The target is a DNA ligase D 3'-phosphoesterase domain-containing protein, and the sequence used here may cover just one of its domains.

Target sequence: MALESYKKKRKFEKTPEPKGKVGKSKEGEGRFVVQEHDASHLHYDLRLEIEGVLKSWVIPKVPPKIEGIKRLAMQTEDHPVDYIDFAGVIPKGSYGAGTVKIWDKGKFKMLPDSKTRPEDGNLSFSLEGDKLKGKYALINTGSRKWLFFKMKKD

The site spans several strands and their adjoining loops. It offers a hydrophobic patch, bordered by a histidine-bearing segment and by charged side chains, most of them basic. The binder is a 72-residue minibinder.

Starting binder sequence: NGMTFAELLRLVRNMSYEEGRKAYDEFMSKYDLDPVHKRIIDMLFEDVMKNPNKSEEMLEVIHADFDEDDLQ

Backbone model:
């Protein structure tokens, strides 16, 4: 069932996070967000709108704005598309407690040779954010472990 | 004293799982991680134990992403 893991980890009467539902999507393009999550340790959440959900990765360090920097990206549970605008405080005692801010957002488009779902393989896409601009890759290196980096220009 | 997480992974990948787990648990006892970070670190440890011939490039990325600030 869609979003089962997301809903299982939360008590919606105790968090401002949206319960949400599966949305509609256009194949090969959508919105992206990077949320800065200040918990006991700072991390970033990359979310791509794919097949009516936000496919999600945790990135322990600041996402790469320039070529030559590769970041670990660990795939986490899908989030409802309503989460894309979420910012605020997740109370102590809830999963993922801490402060969430929007770090970057915009549009993404899959590049022609990309897979369209992370379940099917590596993703390559353009980002049109305020901070992340240009061609990017998410390369699976096993299970839920990925590398996230900005691709070189032609 | 002073062992990084990437150095720990390089060490434990050559141990039995029992020995590696003991060393990992001792190393991690120094840190109070939120559930999200703990889950990620645990998955990296399990991956290394299953696939001990990790490339040095991956270990360098792990060092950059964890050991410079959080797990030194």
């Amino acid at each position: 069932m869609a979003l089962e893991s997301y809903k299982k980890k939360r008590k919606f009467e105790k968090t401002p996070e949206p319960k949400g539902k599966v949305g509609k999507s256009k194949e090969g393009e959508g919105r992206f967000v990077v949320q800065e999550h200040d918990a006991s340790h700072l991390h970033y959440d990359l979310r791509l709108e794919i097949e009516g959900v936000l496919k999600s990765w945790v990135i322990p360090k600041v996402p790469p704005k320039i070529e030559g920097i590769k970041r670990l990206a660990m795939q986490t549970e899908d989030h409802p598309v309503d989460y894309i605008d979420f910012a605020g405080v997740i109370p102590k005692g809830s999963y993922g407690a801490g402060t969430v801010k929007i770090w970057d957002k915009g549009k993404f488009k899959m590049l022609p040779d990309s897979k369209t779902r992370p379940e099917d393989g590596n993703l390559s896409f353009s980002l049109e954010g305020d901070k992340l601009k240009g061609k990017y890759a998410l390369i699976n290196t096993g299970s839920r472990k990925w590398l996230f980096f900005k691709m070189k220009k032609d | 004293n002073g062992m990084t997480f990437a150095e720990l992974l390089r060490l434990v990948r050559n141990m039995s799982y029992e020995e590696g787990r003991k060393a990992y648990d001792e190393f991690m006892s120094k840190y109070d991680l939120d559930p999200v970070h703990k889950r990620i670190i645990d998955m990296l440890f399990e991956d290394v134990m299953k696939n001990p011939n990790k490339s040095e490039e991956m270990l360098e990325v792990i060092h950059a992403d964890f050991d410079e600030d959080d797990l030194q």

At the outset, binder helices 3 and 4 lie against target Val58, Leu72, Met74 and Leu147. The loop before helix 3 meets target Ser40 and His41, and the acidic C-terminal tail reaches target Lys61.

Each step makes one change to the parent, meaning the best design so far. All structures and outcomes here are computed predictions, plausible but untested by experiment.

## Step 1: Asp34Tyr

Asp34Tyr is predicted to diminish binding. In the parent, Asp34 sits in the loop before helix 3 and hydrogen-bonds to target Ser40 and the backbone of His41. A bulky aromatic ring probably cannot reproduce this close polar fit, although the variant has no reliable pose in which to check. The parent keeps Asp34.

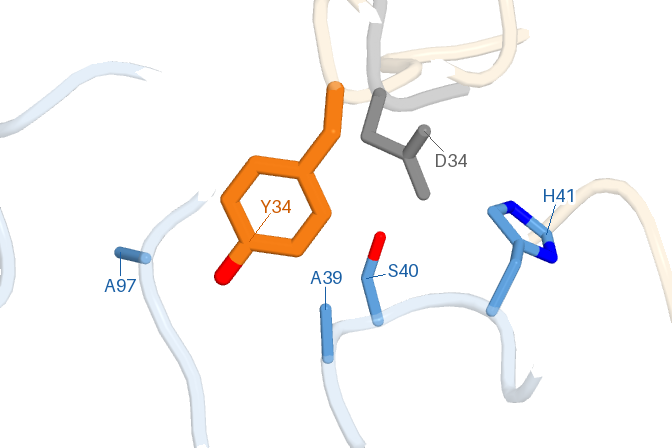
Asp34Tyr, with the old side chain in gray, the new one in orange, and target residues including Ser40 and His41 in blue. Dashes in these pictures mark polar contacts in a single prediction; the text counts only contacts that most of the models share.

## Step 2: Val36Leu

Predicted binding diminishes with Val36Leu. The valine, early in helix 3, rests against target His43 and Val58. Leucine is also hydrophobic but reaches farther and branches differently, so shape may matter here. Its own contacts are uncertain, and the change is dropped.

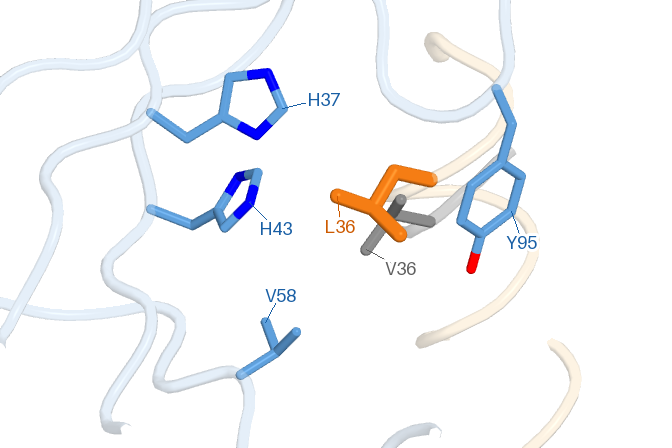
Val36Leu with target His43, Val58 and Tyr95.

## Step 3: His37Pro

The change His37Pro is expected to diminish binding. Binder His37 lies in helix 3 against target His41 and His43. Proline removes the imidazole ring and restricts the backbone, so it could both cost packing and distort the helix. The variant cannot be placed with confidence, leaving those explanations unresolved. Histidine stays.

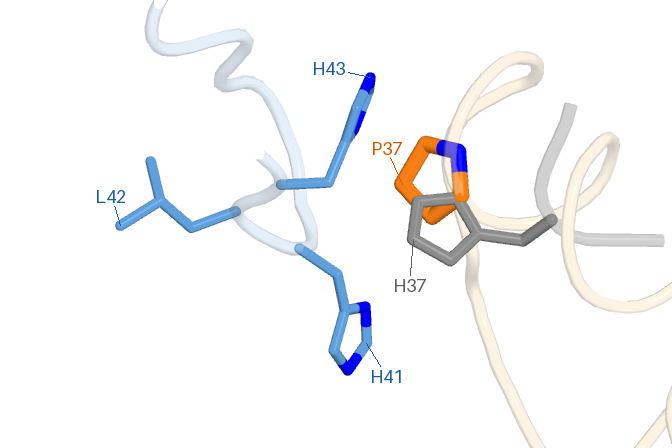
His37Pro with target His41, Leu42 and His43.

## Step 4: Asp65Glu

Asp65Glu diminishes modelled binding. From helix 4, Asp65 forms a salt bridge with target Arg71 and a hydrogen bond to the backbone of Leu72, while touching both residues and Lys61. Glutamate keeps the charge, but its extra methylene may carry the carboxylate past these partners. No dependable pose confirms this, and Asp65 is retained.

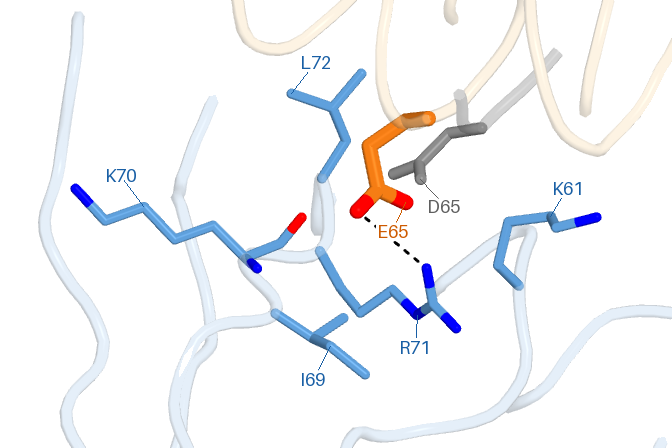
Asp65Glu with target Lys61, Arg71 and Leu72.

## Step 5: Ala64Gln

Ala64Gln is predicted to boost binding. The alanine in helix 4 only grazes target Lys61, and glutamine makes similarly marginal contact with Lys61 and Lys70. Elsewhere, binder Arg39 gains packing against target Met74, and binder Lys54 no longer sits near the like charge of target Lys145, though binder Asp69 loses its salt bridge to Lys61.

The local contacts do not explain the gain, which may be indirect. Gln64 is carried into the new parent.

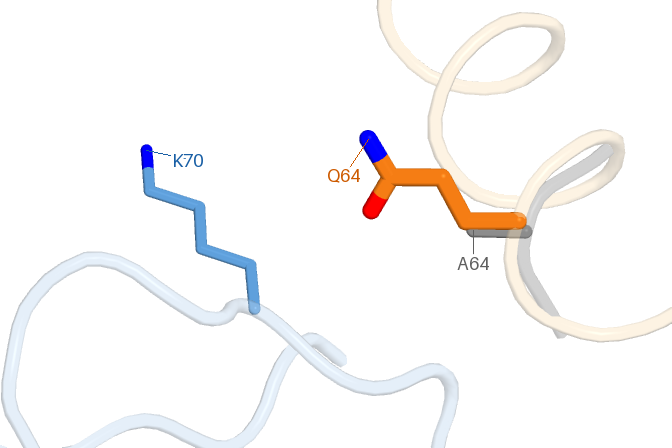
Ala64Gln with target Lys70.

## Step 6: Asp34His

With Asp34His, binding is predicted to diminish. In the current parent, Asp34 touches target Ala39 and hydrogen-bonds to His41, including its backbone. Histidine can form hydrogen bonds too, but it is larger and mostly neutral, and probably a poor substitute for a compact carboxylate. Its placement is uncertain, and the parent stands.

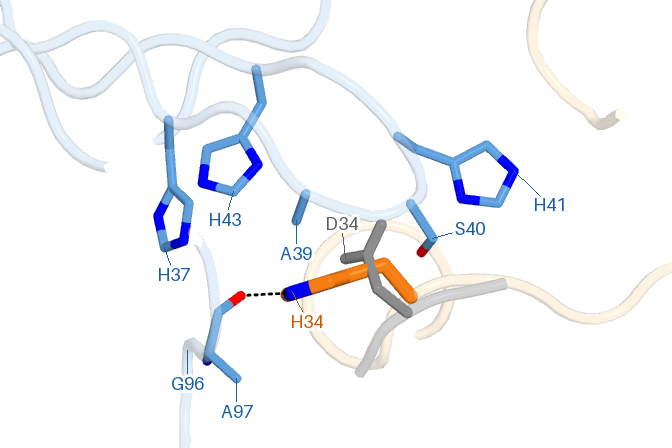
Asp34His with target Ala39, Ser40, His41 and His43.

## Step 7: Arg39Met

Arg39Met is expected to diminish binding. This helix 3 arginine lies near two like charges, target Lys9 and Arg144, but it also forms a salt bridge with Glu77, hydrogen-bonds to Tyr95 and leans on Met74. Methionine would relieve the repulsion at the cost of the polar interactions, apparently a poor trade. The variant yields no trustworthy pose, and Arg39 remains.

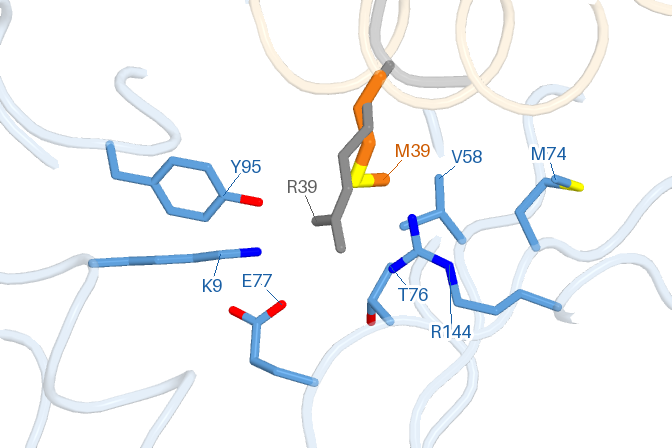
Arg39Met with target Lys9, Met74, Glu77, Tyr95 and Arg144.

## Step 8: Asp34Asn

Asp34Asn is predicted to diminish binding sharply. Asparagine is nearly the size of the aspartate that meets target Ala39 and His41, but it loses the charge and replaces an accepting oxygen with a hydrogen-bond donor. Its contacts cannot be assigned reliably. Still, the result suggests that this loop position depends on the carboxylate itself, since matching its size is not enough. The change is discarded.

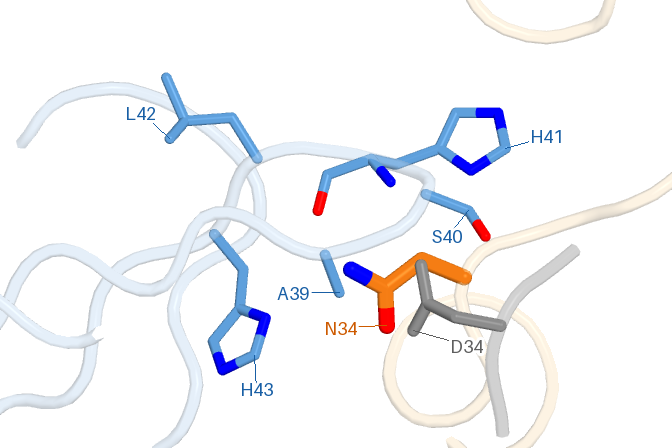
Asp34Asn, laid onto the parent's pose, with target Ala39, Ser40 and His41.

## Step 9: Ile62Phe

Modelled binding diminishes with Ile62Phe. The isoleucine in helix 4 sits against target Leu72, in the hydrophobic patch. A rigid phenyl ring may crowd that contact or disturb the binder's own packing, but the variant's pose is too uncertain to say. The parent keeps Ile62.

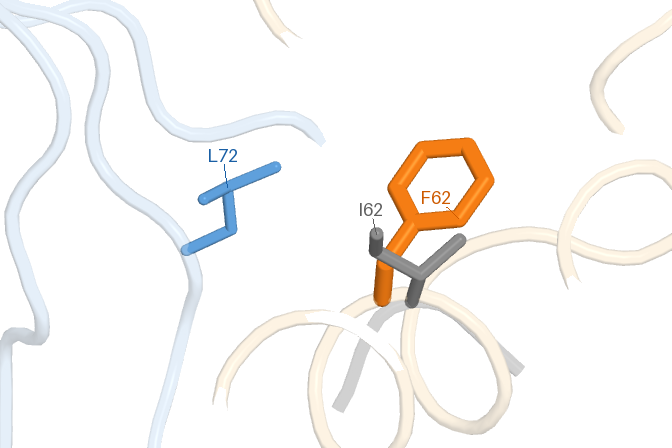
Ile62Phe with target Leu72.

## Step 10: Asp47Gln

Asp47Gln is predicted to diminish binding. Asp47, in helix 3, lies against target Lys145 and forms a salt bridge with it. Neutral glutamine cannot supply that charge pairing, which is a likely reason for the loss, though no well-defined complex emerges. Aspartate stays.

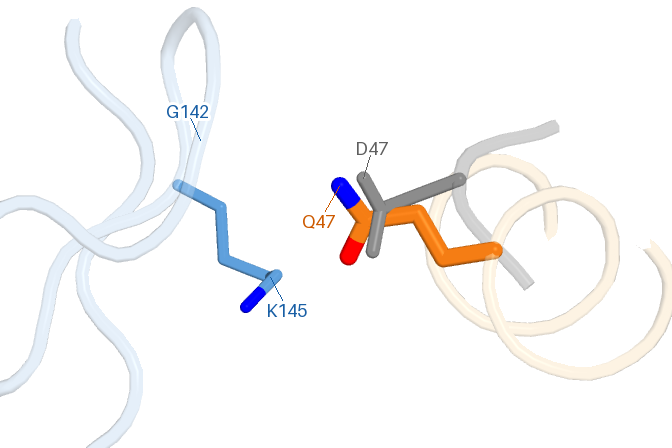
Asp47Gln with target Gly142 and Lys145.

## Step 11: Asp70Val

Asp70Val is expected to boost binding. In the parent, this tail aspartate touches target Lys61 and forms a salt bridge with it, whereas valine settles against target His41. Binder Val61 also gains packing against target Lys70 and Arg71. Among the losses, His41 gives up its contact with binder Leu33 and its backbone hydrogen bond to binder Asp34.

A nonpolar contact with the histidine may be worth more than a salt bridge from a loop, though several contacts shift together. Val70 joins Gln64 in the parent.

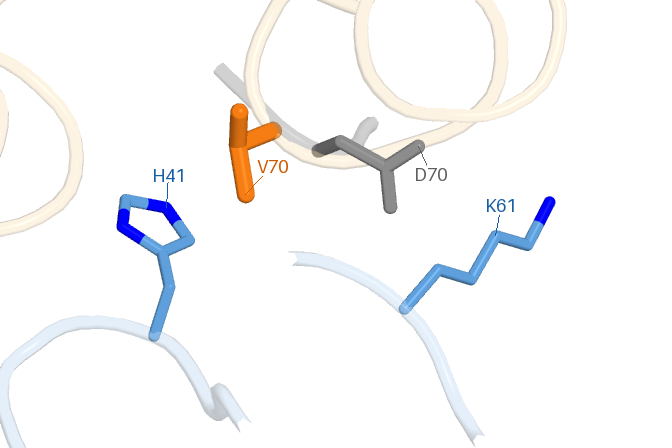
Asp70Val with target His41 and Lys61.

## Step 12: Asp69Gly

Asp69Gly boosts predicted binding. By now Asp69 only brushes target Pro60 and Lys61, and glycine makes no consistent contact with the target. Its neighbour, binder Glu68, gains a backbone hydrogen bond to Lys61. Glycine's flexibility may let the tail lie more comfortably, at little cost in lost contact. Gly69 is carried forward.

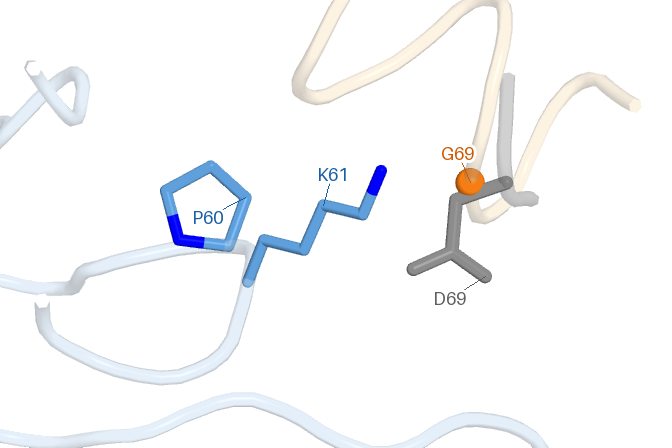
Asp69Gly with target Pro60 and Lys61.

## Step 13: Leu44Phe

Leu44Phe is predicted to diminish binding greatly. From helix 3, both side chains contact target Leu72 and Lys145, so the partners alone do not explain the drop. Farther away, binder Asp34 loses its backbone hydrogen bond to target Ser40, and binder Val61 loses contact with target Arg71, while some other packing is gained. The larger ring may shift how the helices sit on the patch. Leu44 is retained.

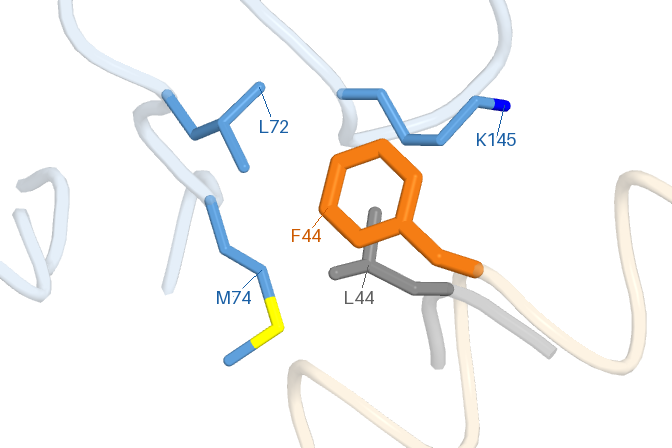
Leu44Phe with target Leu72, Met74 and Lys145.

## Step 14: Asp34Leu

Expected binding diminishes steeply with Asp34Leu. Leucine still touches target Ala39 but loses the hydrogen bonds that aspartate makes to Ser40 in this parent. Nearby, binder Val36 loses contact with target His43, and binder His37 loses its hydrogen bond to the backbone of target Leu42. In keeping with the other replacements here, the carboxylate appears to anchor the start of helix 3. The parent is unchanged.

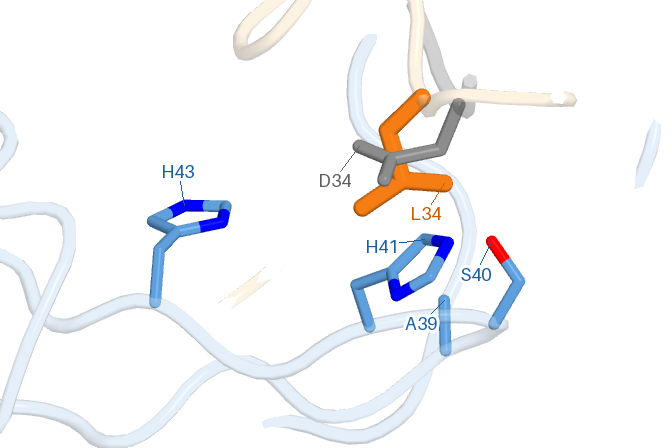
Asp34Leu with target Ala39, Ser40, His41 and His43.

## Step 15: Met58Gln

Met58Gln is predicted to diminish binding by a wide margin. Methionine extends from helix 4 across target Thr141, Lys145 and Leu147. Glutamine keeps the Thr141 contact and hydrogen-bonds to Lys145, but no longer packs against Lys145 or Leu147. The new bond seems too little compensation for putting a polar amide on a nonpolar surface. Met58 stays.

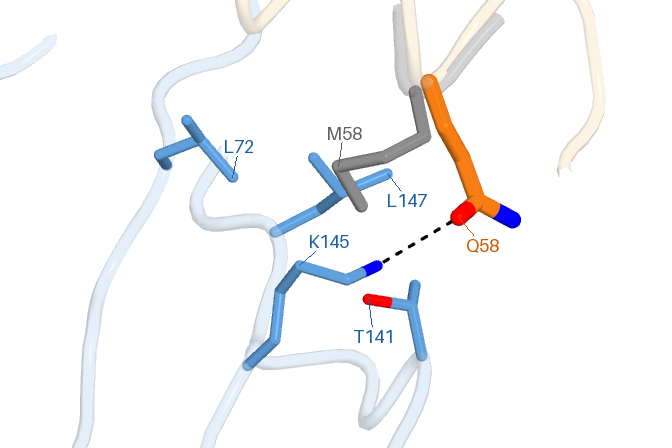
Met58Gln with target Thr141, Lys145 and Leu147.

## Step 16: Phe66Leu

Phe66Leu is predicted to boost binding greatly. In helix 4, leucine keeps the ring's partners, target Pro60 and Leu72. Around it, binder Ile40 now reaches Pro60, and binder Asp65 trades packing against Pro60 for target Lys61 and Leu72, although binder Glu68 loses its backbone hydrogen bond to Lys61. The smaller side chain plausibly lets both helices fit the patch more closely. Leu66 is kept.

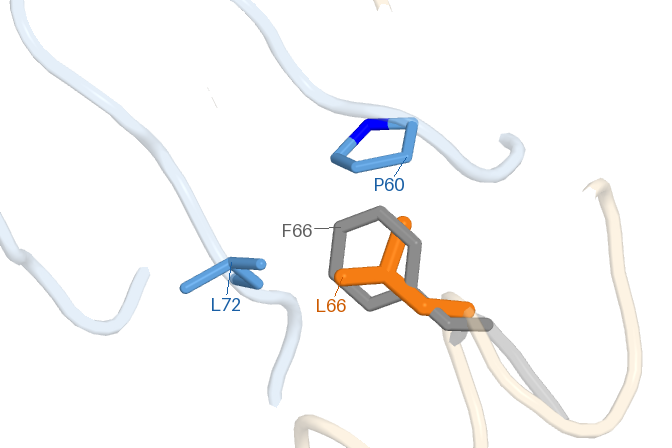
Phe66Leu with target Pro60 and Leu72.

## The resulting design

The best design combines Ala64Gln, Phe66Leu, Asp69Gly and Asp70Val. It is predicted to bind far better than the starting binder, and its interface is modelled with confidence.

Final binder sequence: NGMTFAELLRLVRNMSYEEGRKAYDEFMSKYDLDPVHKRIIDMLFEDVMKNPNKSEEMLEVIHQDLDEGVLQ

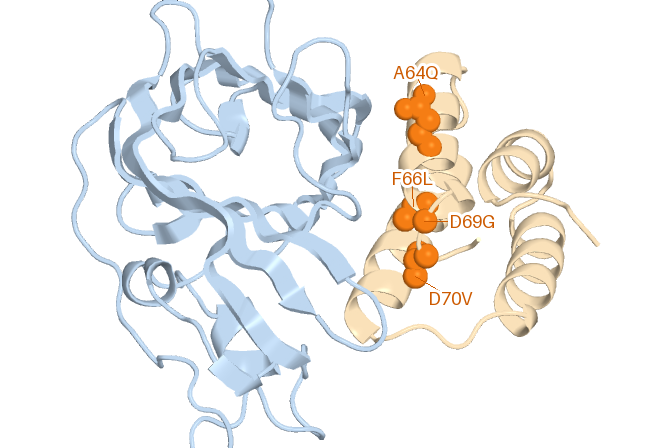
The whole final complex, with the target in pale blue, the binder in pale orange, and side chains that differ from the start as orange spheres.

## What this target wants from a binder

The predictions favor a hydrophobic centre built from moderately sized, nonaromatic side chains. Binder Val36, Ile40, Met43, Leu44, Met58, Val61 and Leu66 together cover target Val58, Pro60, Leu72, Met74 and Leu147, although positions 40, 43 and 61 are supported by contacts alone. Extra bulk is best avoided: phenylalanine fares worse than leucine at 44 and 66 and worse than isoleucine at 62, and even leucine is disfavored at 36. At 58, nonpolar methionine is strongly preferred to glutamine.

Around that centre, the predictions favor specific polar partners. The clearest is binder Asp34 at target Ala39, Ser40 and His41, where tyrosine, histidine, asparagine and leucine all fall short. Binder His37 is preferred to proline beside the target's histidines. Binder Arg39, Asp47 and Asp65 pair with target Glu77, Lys145 and Arg71, respectively, and neutral replacements at 39 and 47 or a longer acid at 65 diminish predicted binding.

Toward the C terminus, the predictions favor glutamine at 64, for reasons that remain unclear, and a less acidic tail, with a flexible glycine at 69 and a small hydrophobic side chain at 70 against target His41.